An arginine on a helix of the target, an Rha family transcriptional regulator, is the most distinctive residue of this binding site, offering both a positive charge and a long aliphatic stem. A second arginine lies beside it, and small or nonpolar residues make up much of the surrounding surface. The binder is a nanobody of 121 residues. All structures and outcomes here are computed predictions, plausible but untested by experiment.

Target sequence: MSGLDKAITAAGGKRRLALALNIKPSSLSRWIHKYQGQVPPKRVIQVYEATGITPHELRPDLHPNPTSGLPENDTATAQKESD

Starting nanobody: ELQLVESGGGLVQAGGSLTVSCAASGSTSSINTMGWSRQAPGKERELVAEIILGRYLEYADTVKGRFTISRDNAKNTLYLQMNSLKPEDTAMYYCAAVVVNLARLSQTTYWGQGTQVTVSG

Numbering is sequential along each chain and follows no antibody scheme. In the starting complex, that arginine, R16, meets the binder's T33, E50 and I52, while CDR3 lies along the target's N-terminal stretch from M1 to G12. Each trial mutates the current lead, initially the starting nanobody, and is compared with it.

## Trial 1: V98D

With V98D in CDR3, the binder is predicted to bind the target much as before. Valine only grazes the target's R16, whereas aspartate forms a salt bridge with it. Meanwhile the binder's E50 stops packing against R16, so the gain and loss may cancel. The mutation is not kept.

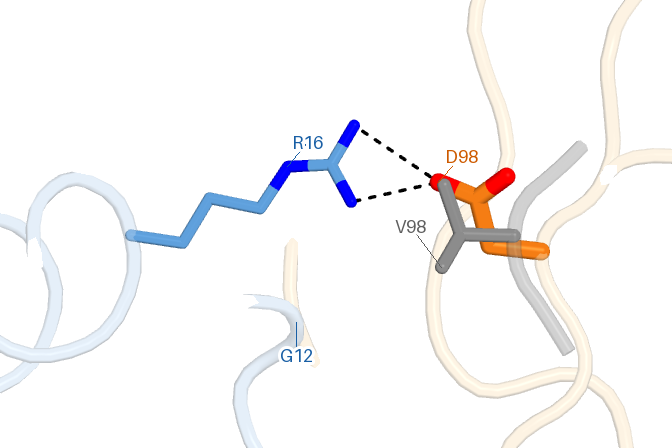
V98D beside target G12 and R16, with the old side chain in gray, the new one in orange and target residues in blue. These views use one predicted model apiece and draw its polar contacts as dashes; a bond that most other predictions lack is treated as absent in the text.

## Trial 2: Y56F

Computationally, the binder carrying Y56F in CDR2 binds comparably to the current lead. Either ring rests on the target's A20 and A50, suggesting that the hydroxyl adds little against these alanines. The binder's L53 gains contact with target T51, without evident benefit, and tyrosine stays.

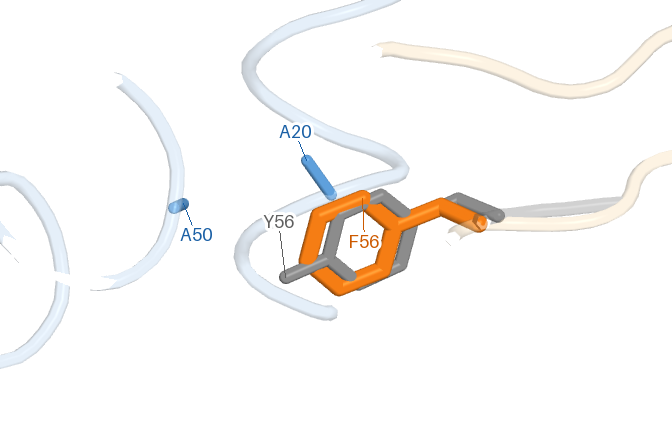
Y56F with target A20 and A50.

## Trial 3: Y56F and L105I

Pairing Y56F with L105I in CDR3 gives a binder predicted to underperform the current lead. Phenylalanine keeps its alanine contacts, and binder L53 again reaches target T51. Leucine at 105, however, spans the target's M1, D5, K6 and T9, while the β-branched isoleucine reaches only M1. Since Y56F alone is neutral, this lost packing is the likely cause. Neither mutation is kept.

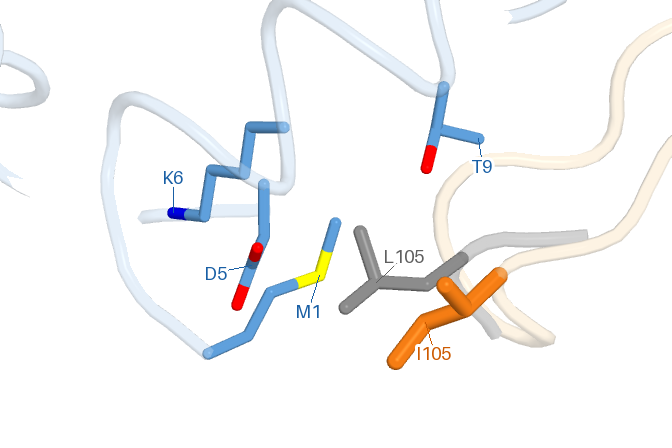
L105I with target M1, D5, K6 and T9.

## Trial 4: E58Y

All told, the E58Y variant is expected to bind the target more strongly. This CDR2 position trades a negative charge for a neutral aromatic ring, but lies against the target's L19 in both cases, so the contacts alone do not explain the gain. The variant becomes the current lead.

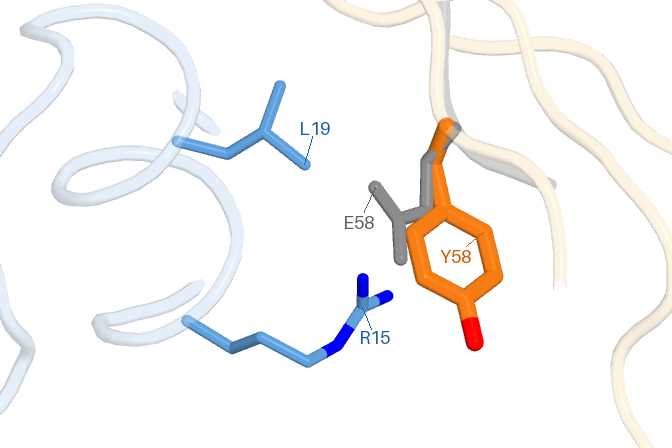
E58Y with target R15 and L19.

## Trial 5: Y56F

With Y56F now placed alongside Y58, predicted binding is essentially unchanged. The ring again covers the target's A20 and A50 with or without its hydroxyl, consistent with a mainly nonpolar contact. The current lead retains Y56.

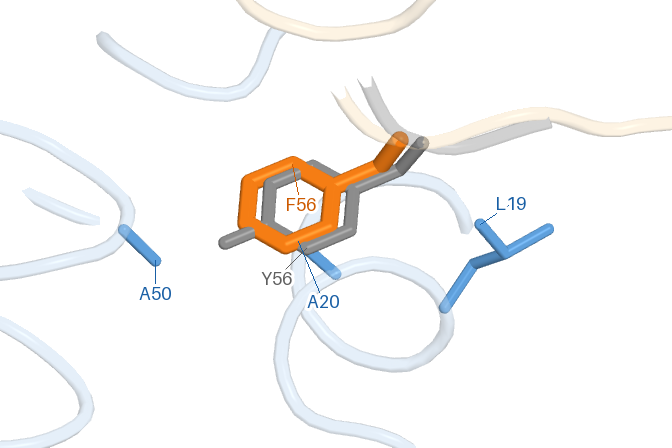
Y56F with target L19, A20 and A50.

## Trial 6: Y58G

In the model, the binder carrying Y58G binds on a par with the current lead. Glycine has no side chain and gives up almost all contact with the target's L19, which implies that packing by the ring is not essential to the earlier gain. Y58 remains.

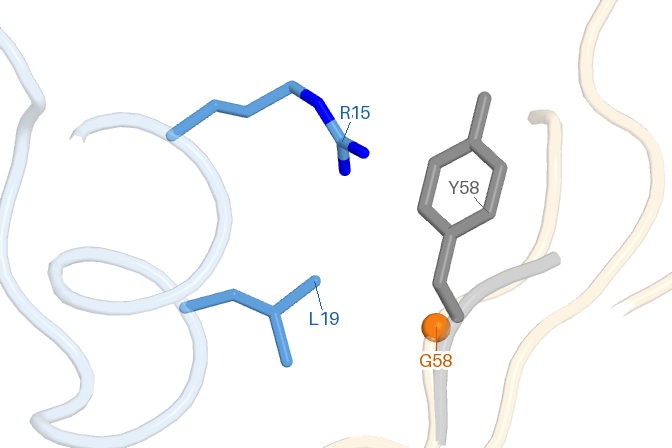
Y58G with target R15 and L19.

## Trial 7: V100D

The V100D mutation in CDR3 leaves the binder short of the current lead in predicted binding. Both side chains sit against the target's T9, so the contact itself survives. A plausible cost is that aspartate sheds water there without a positive partner to compensate. Valine is retained.

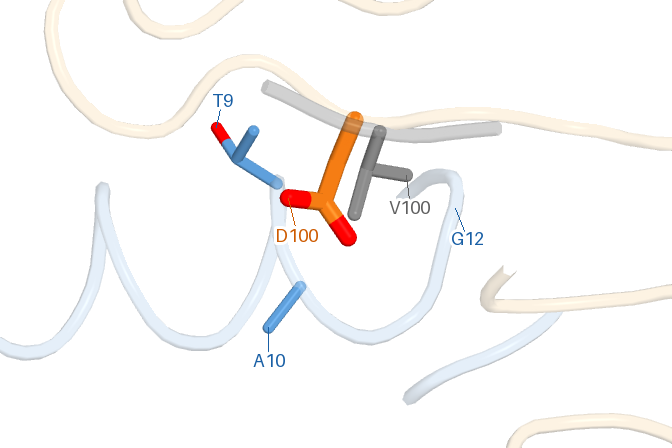
V100D with target T9, A10 and G12.

## Trial 8: E50Q

Overall, the E50Q variant is predicted to bind far more weakly. In CDR2, E50 forms salt bridges with the target's R15 and R16 and also packs along R16. With glutamine, the binder can no longer be placed reliably on the target. Because the two side chains are nearly the same size, the negative charge appears to be what matters. E50 stays.

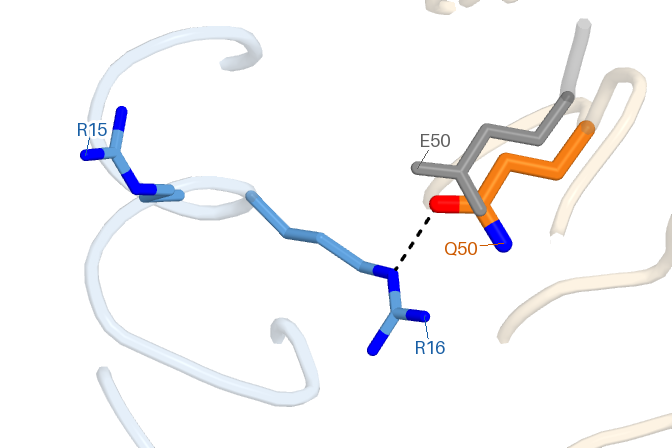
E50Q with target R15 and R16.

## Trial 9: Y58N and Q107S

Given Y58N and Q107S together, the binder is expected to bind about as readily as before. Asparagine maintains contact with the target's L19, while the shorter serine in CDR3 loses glutamine's hold on target G12. That loop contact seems dispensable, at least in this pairing. Neither mutation is adopted.

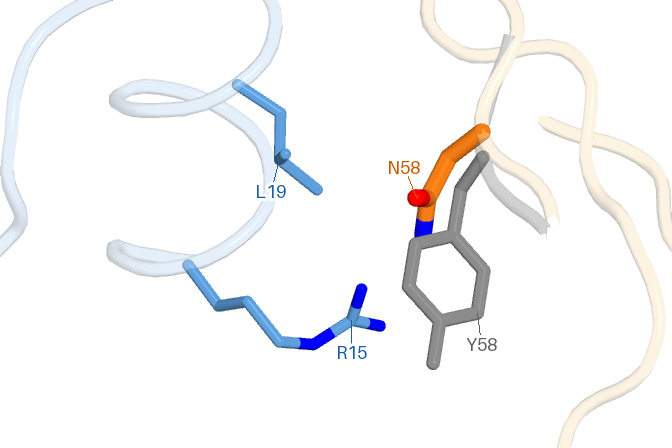
Y58N with target R15 and L19.

## Trial 10: N101H

Computed binding for N101H, in CDR3, is comparable to that of the current lead. Asparagine and histidine each only brush the target's T9, so one polar residue seems able to replace another at the edge of the interface. N101 is kept.

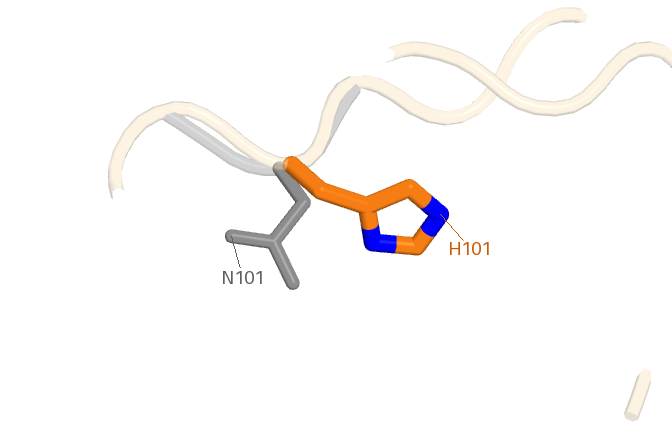
N101H, with no target residue close enough to be drawn.

## Trial 11: Y58N

Assessed alone, Y58N gives a binder predicted to perform like the current lead. The small amide meets the target's L19 as tyrosine does, further evidence that position 58 need not be aromatic. The current lead is unchanged.

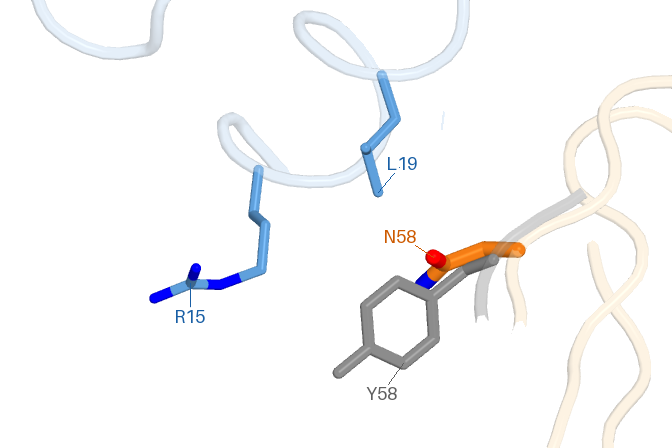
Y58N beside target R15 and L19.

## Trial 12: N101L

On balance, the N101L variant is modelled as binding more weakly. Asparagine's glancing contact with the target's T9 disappears, and leucine finds no stable partner. So small a loss hardly explains the result, although an exposed nonpolar side chain or an altered CDR3 conformation might. The mutation is dropped.

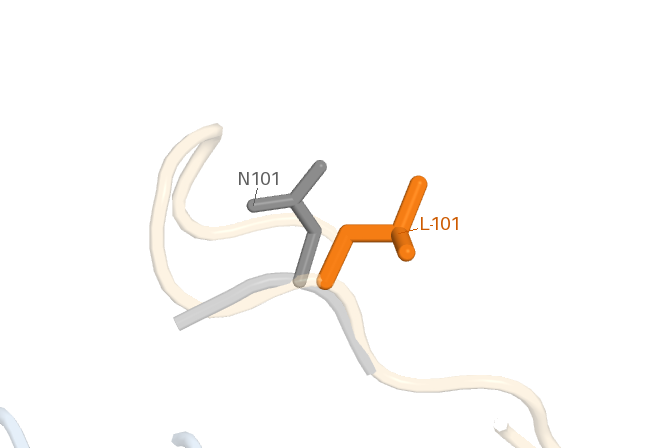
N101L, with no target residue near enough to appear.

## Trial 13: N101L and L105N

With both N101L and L105N, the binder is predicted to bind much as the current lead does. L101 again stays clear of the target. At 105, asparagine keeps the contact with target M1, gives up D5 and K6, and forms a hydrogen bond to T9. Since N101L alone is unfavorable, L105N appears to compensate, perhaps through that bond. The pair is not carried forward.

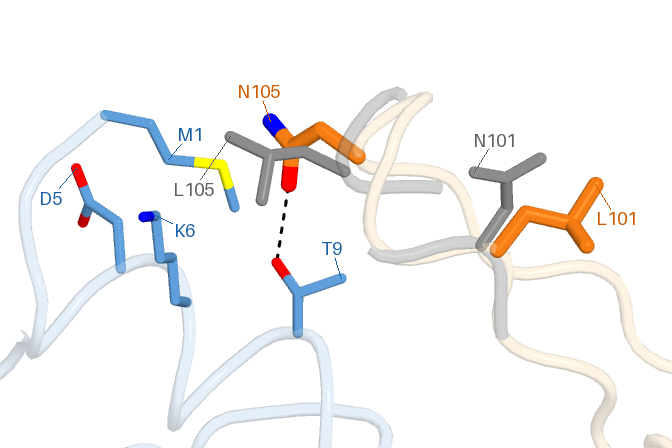
L105N and N101L with target M1, D5, K6 and T9.

## Trial 14: I52Q and L105Y

Computationally, the binder carrying I52Q and L105Y binds far less favorably than the current lead. Beforehand, I52 in CDR2 rests on the target's R16 and L19, and L105 on its M1, D5 and K6. Afterwards, no dependable binding arrangement emerges. Glutamine may be too polar for its patch, or tyrosine too bulky, but the effects cannot be separated. Both are discarded.

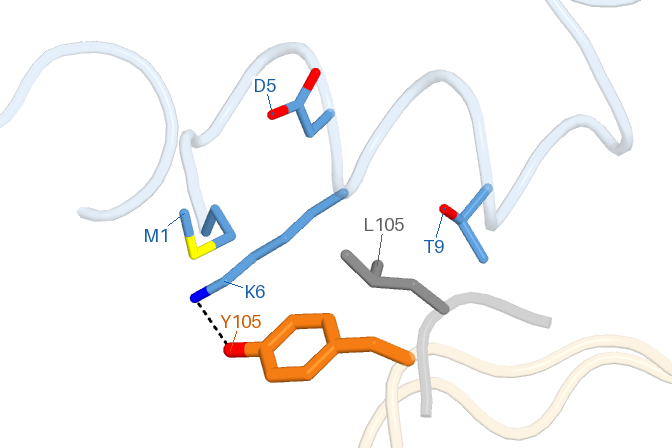
L105Y with target M1, D5, K6 and T9.

## Trial 15: Y58L

The Y58L binder is predicted to underperform the current lead. Leucine still touches the target's L19, an apparently suitable nonpolar partner, so the contacts offer no explanation. As glycine and asparagine are both tolerated here, neither hydrophobic packing nor the absence of charge accounts for the whole series. Y58 stays.

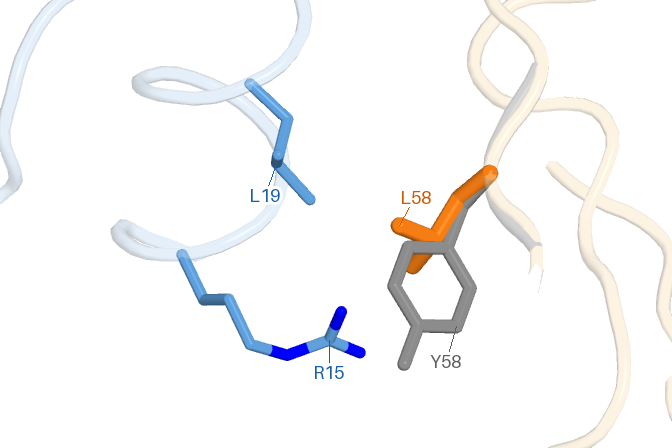
Y58L with target R15 and L19, the old binder laid onto the new pose.

## Trial 16: N32F

All told, the N32F variant is expected to bind more strongly. This CDR1 position exchanges a hydrogen bond to the backbone of target A10 for ring packing on the same residue, and the binder's L53 and V100 also close in on A10. Better nonpolar coverage of the alanine may outweigh the lost bond. The variant becomes the current lead.

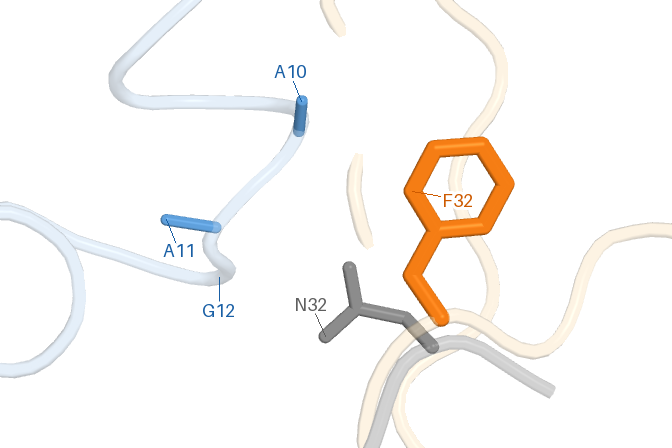
N32F with target A10, A11 and G12.

## Trial 17: F32N and T33V

With F32N and T33V in CDR1, the binder is now predicted to bind more readily. The restored N32 regains its hydrogen bond to the backbone of target A10, while binder L53 loses contact with that alanine. Valine lies against target R16 as threonine did, but a methyl in place of the hydroxyl may better suit the arginine's aliphatic stem.

Both mutations pass into the current lead. It differs from the trial 4 design only by T33V, which points to valine as the source of the advance over that design. Whether F32 would also work alongside V33 is untested.

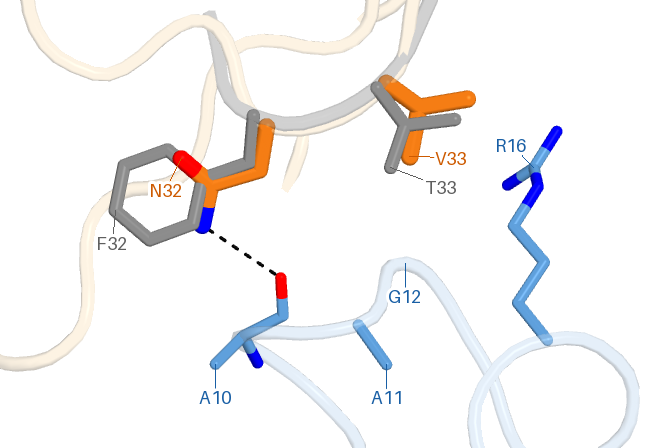
T33V and F32N with target A10, A11, G12 and R16.

## Trial 18: E50D and R55H

In the model, the binder carrying E50D and R55H in CDR2 binds less favorably than the current lead. Aspartate preserves the salt bridges to the target's R15 and R16 but, with its shorter side chain, no longer packs along R16. Histidine loses arginine's marginal contact with target E49. The lost packing is a plausible cause, though neither mutation is tested alone. Neither is kept.

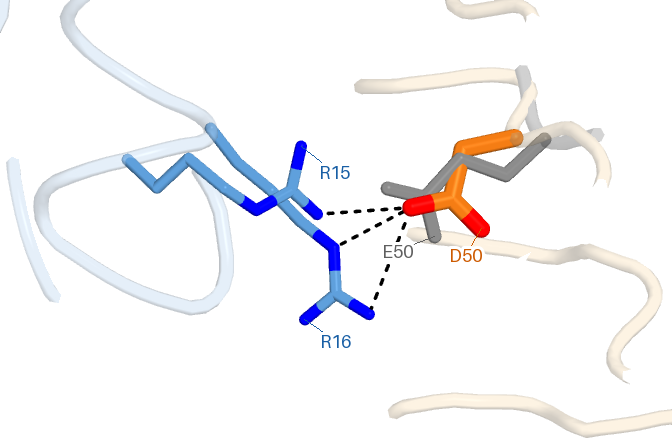
E50D with target R15 and R16.

## Trial 19: L105I

Assessed by itself, L105I yields a binder predicted to perform like the current lead. Isoleucine loses the target's D5 but holds M1 and K6, and binder R55 gains a hydrogen bond to the backbone of target E49. Isoleucine retains more packing here than in trial 3, which may explain why it is now tolerated. L105 remains.

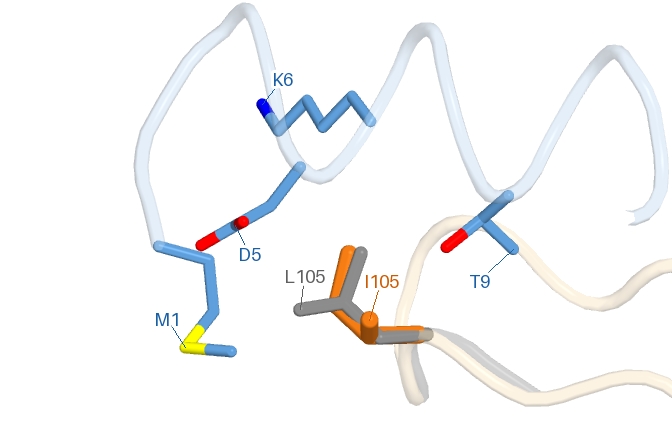
L105I beside target M1, D5, K6 and T9.

## What the predictions favor

The best design is that of trial 17, which differs from the start by T33V and E58Y. Its predicted binding is far better than the starting nanobody's, and its interface is modelled with confidence.

Final nanobody: ELQLVESGGGLVQAGGSLTVSCAASGSTSSINVMGWSRQAPGKERELVAEIILGRYLYYADTVKGRFTISRDNAKNTLYLQMNSLKPEDTAMYYCAAVVVNLARLSQTTYWGQGTQVTVSG

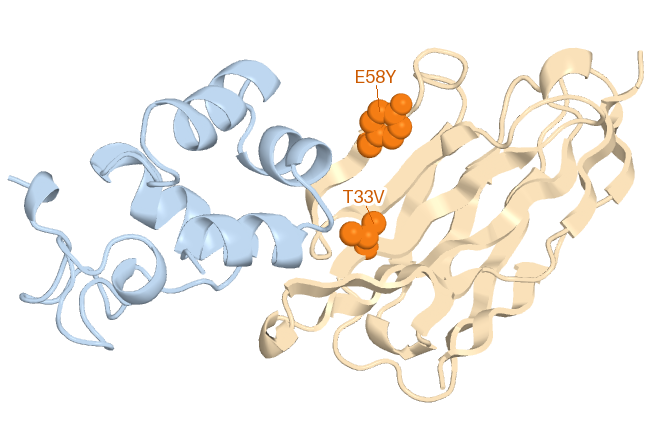
The whole final complex, with the target in pale blue, the binder in pale orange and the side chains that differ from the start as orange spheres.

Above all, the predictions favor a glutamate at binder position 50, with the charge to pair with target R15 and R16 and the length to lie along R16. Nonpolar V33 and I52 flank that arginine, although the role of I52 is not isolated. Either tyrosine or phenylalanine at 56 covers the target's A20 and A50. At 58, tyrosine, asparagine and glycine serve about equally well.

Along the target's N-terminal stretch, the binder's V100, L102 and L105 supply aliphatic packing, with some latitude at 105 that depends on the other residues present. Position 32 can engage target A10 through either a backbone hydrogen bond or a ring. The predictions argue against neutralizing E50, placing aspartate at 100, using glutamate or leucine at 58, and introducing leucine at 101 on its own. They also disfavor the pairings Y56F with L105I, E50D with R55H and, especially, I52Q with L105Y.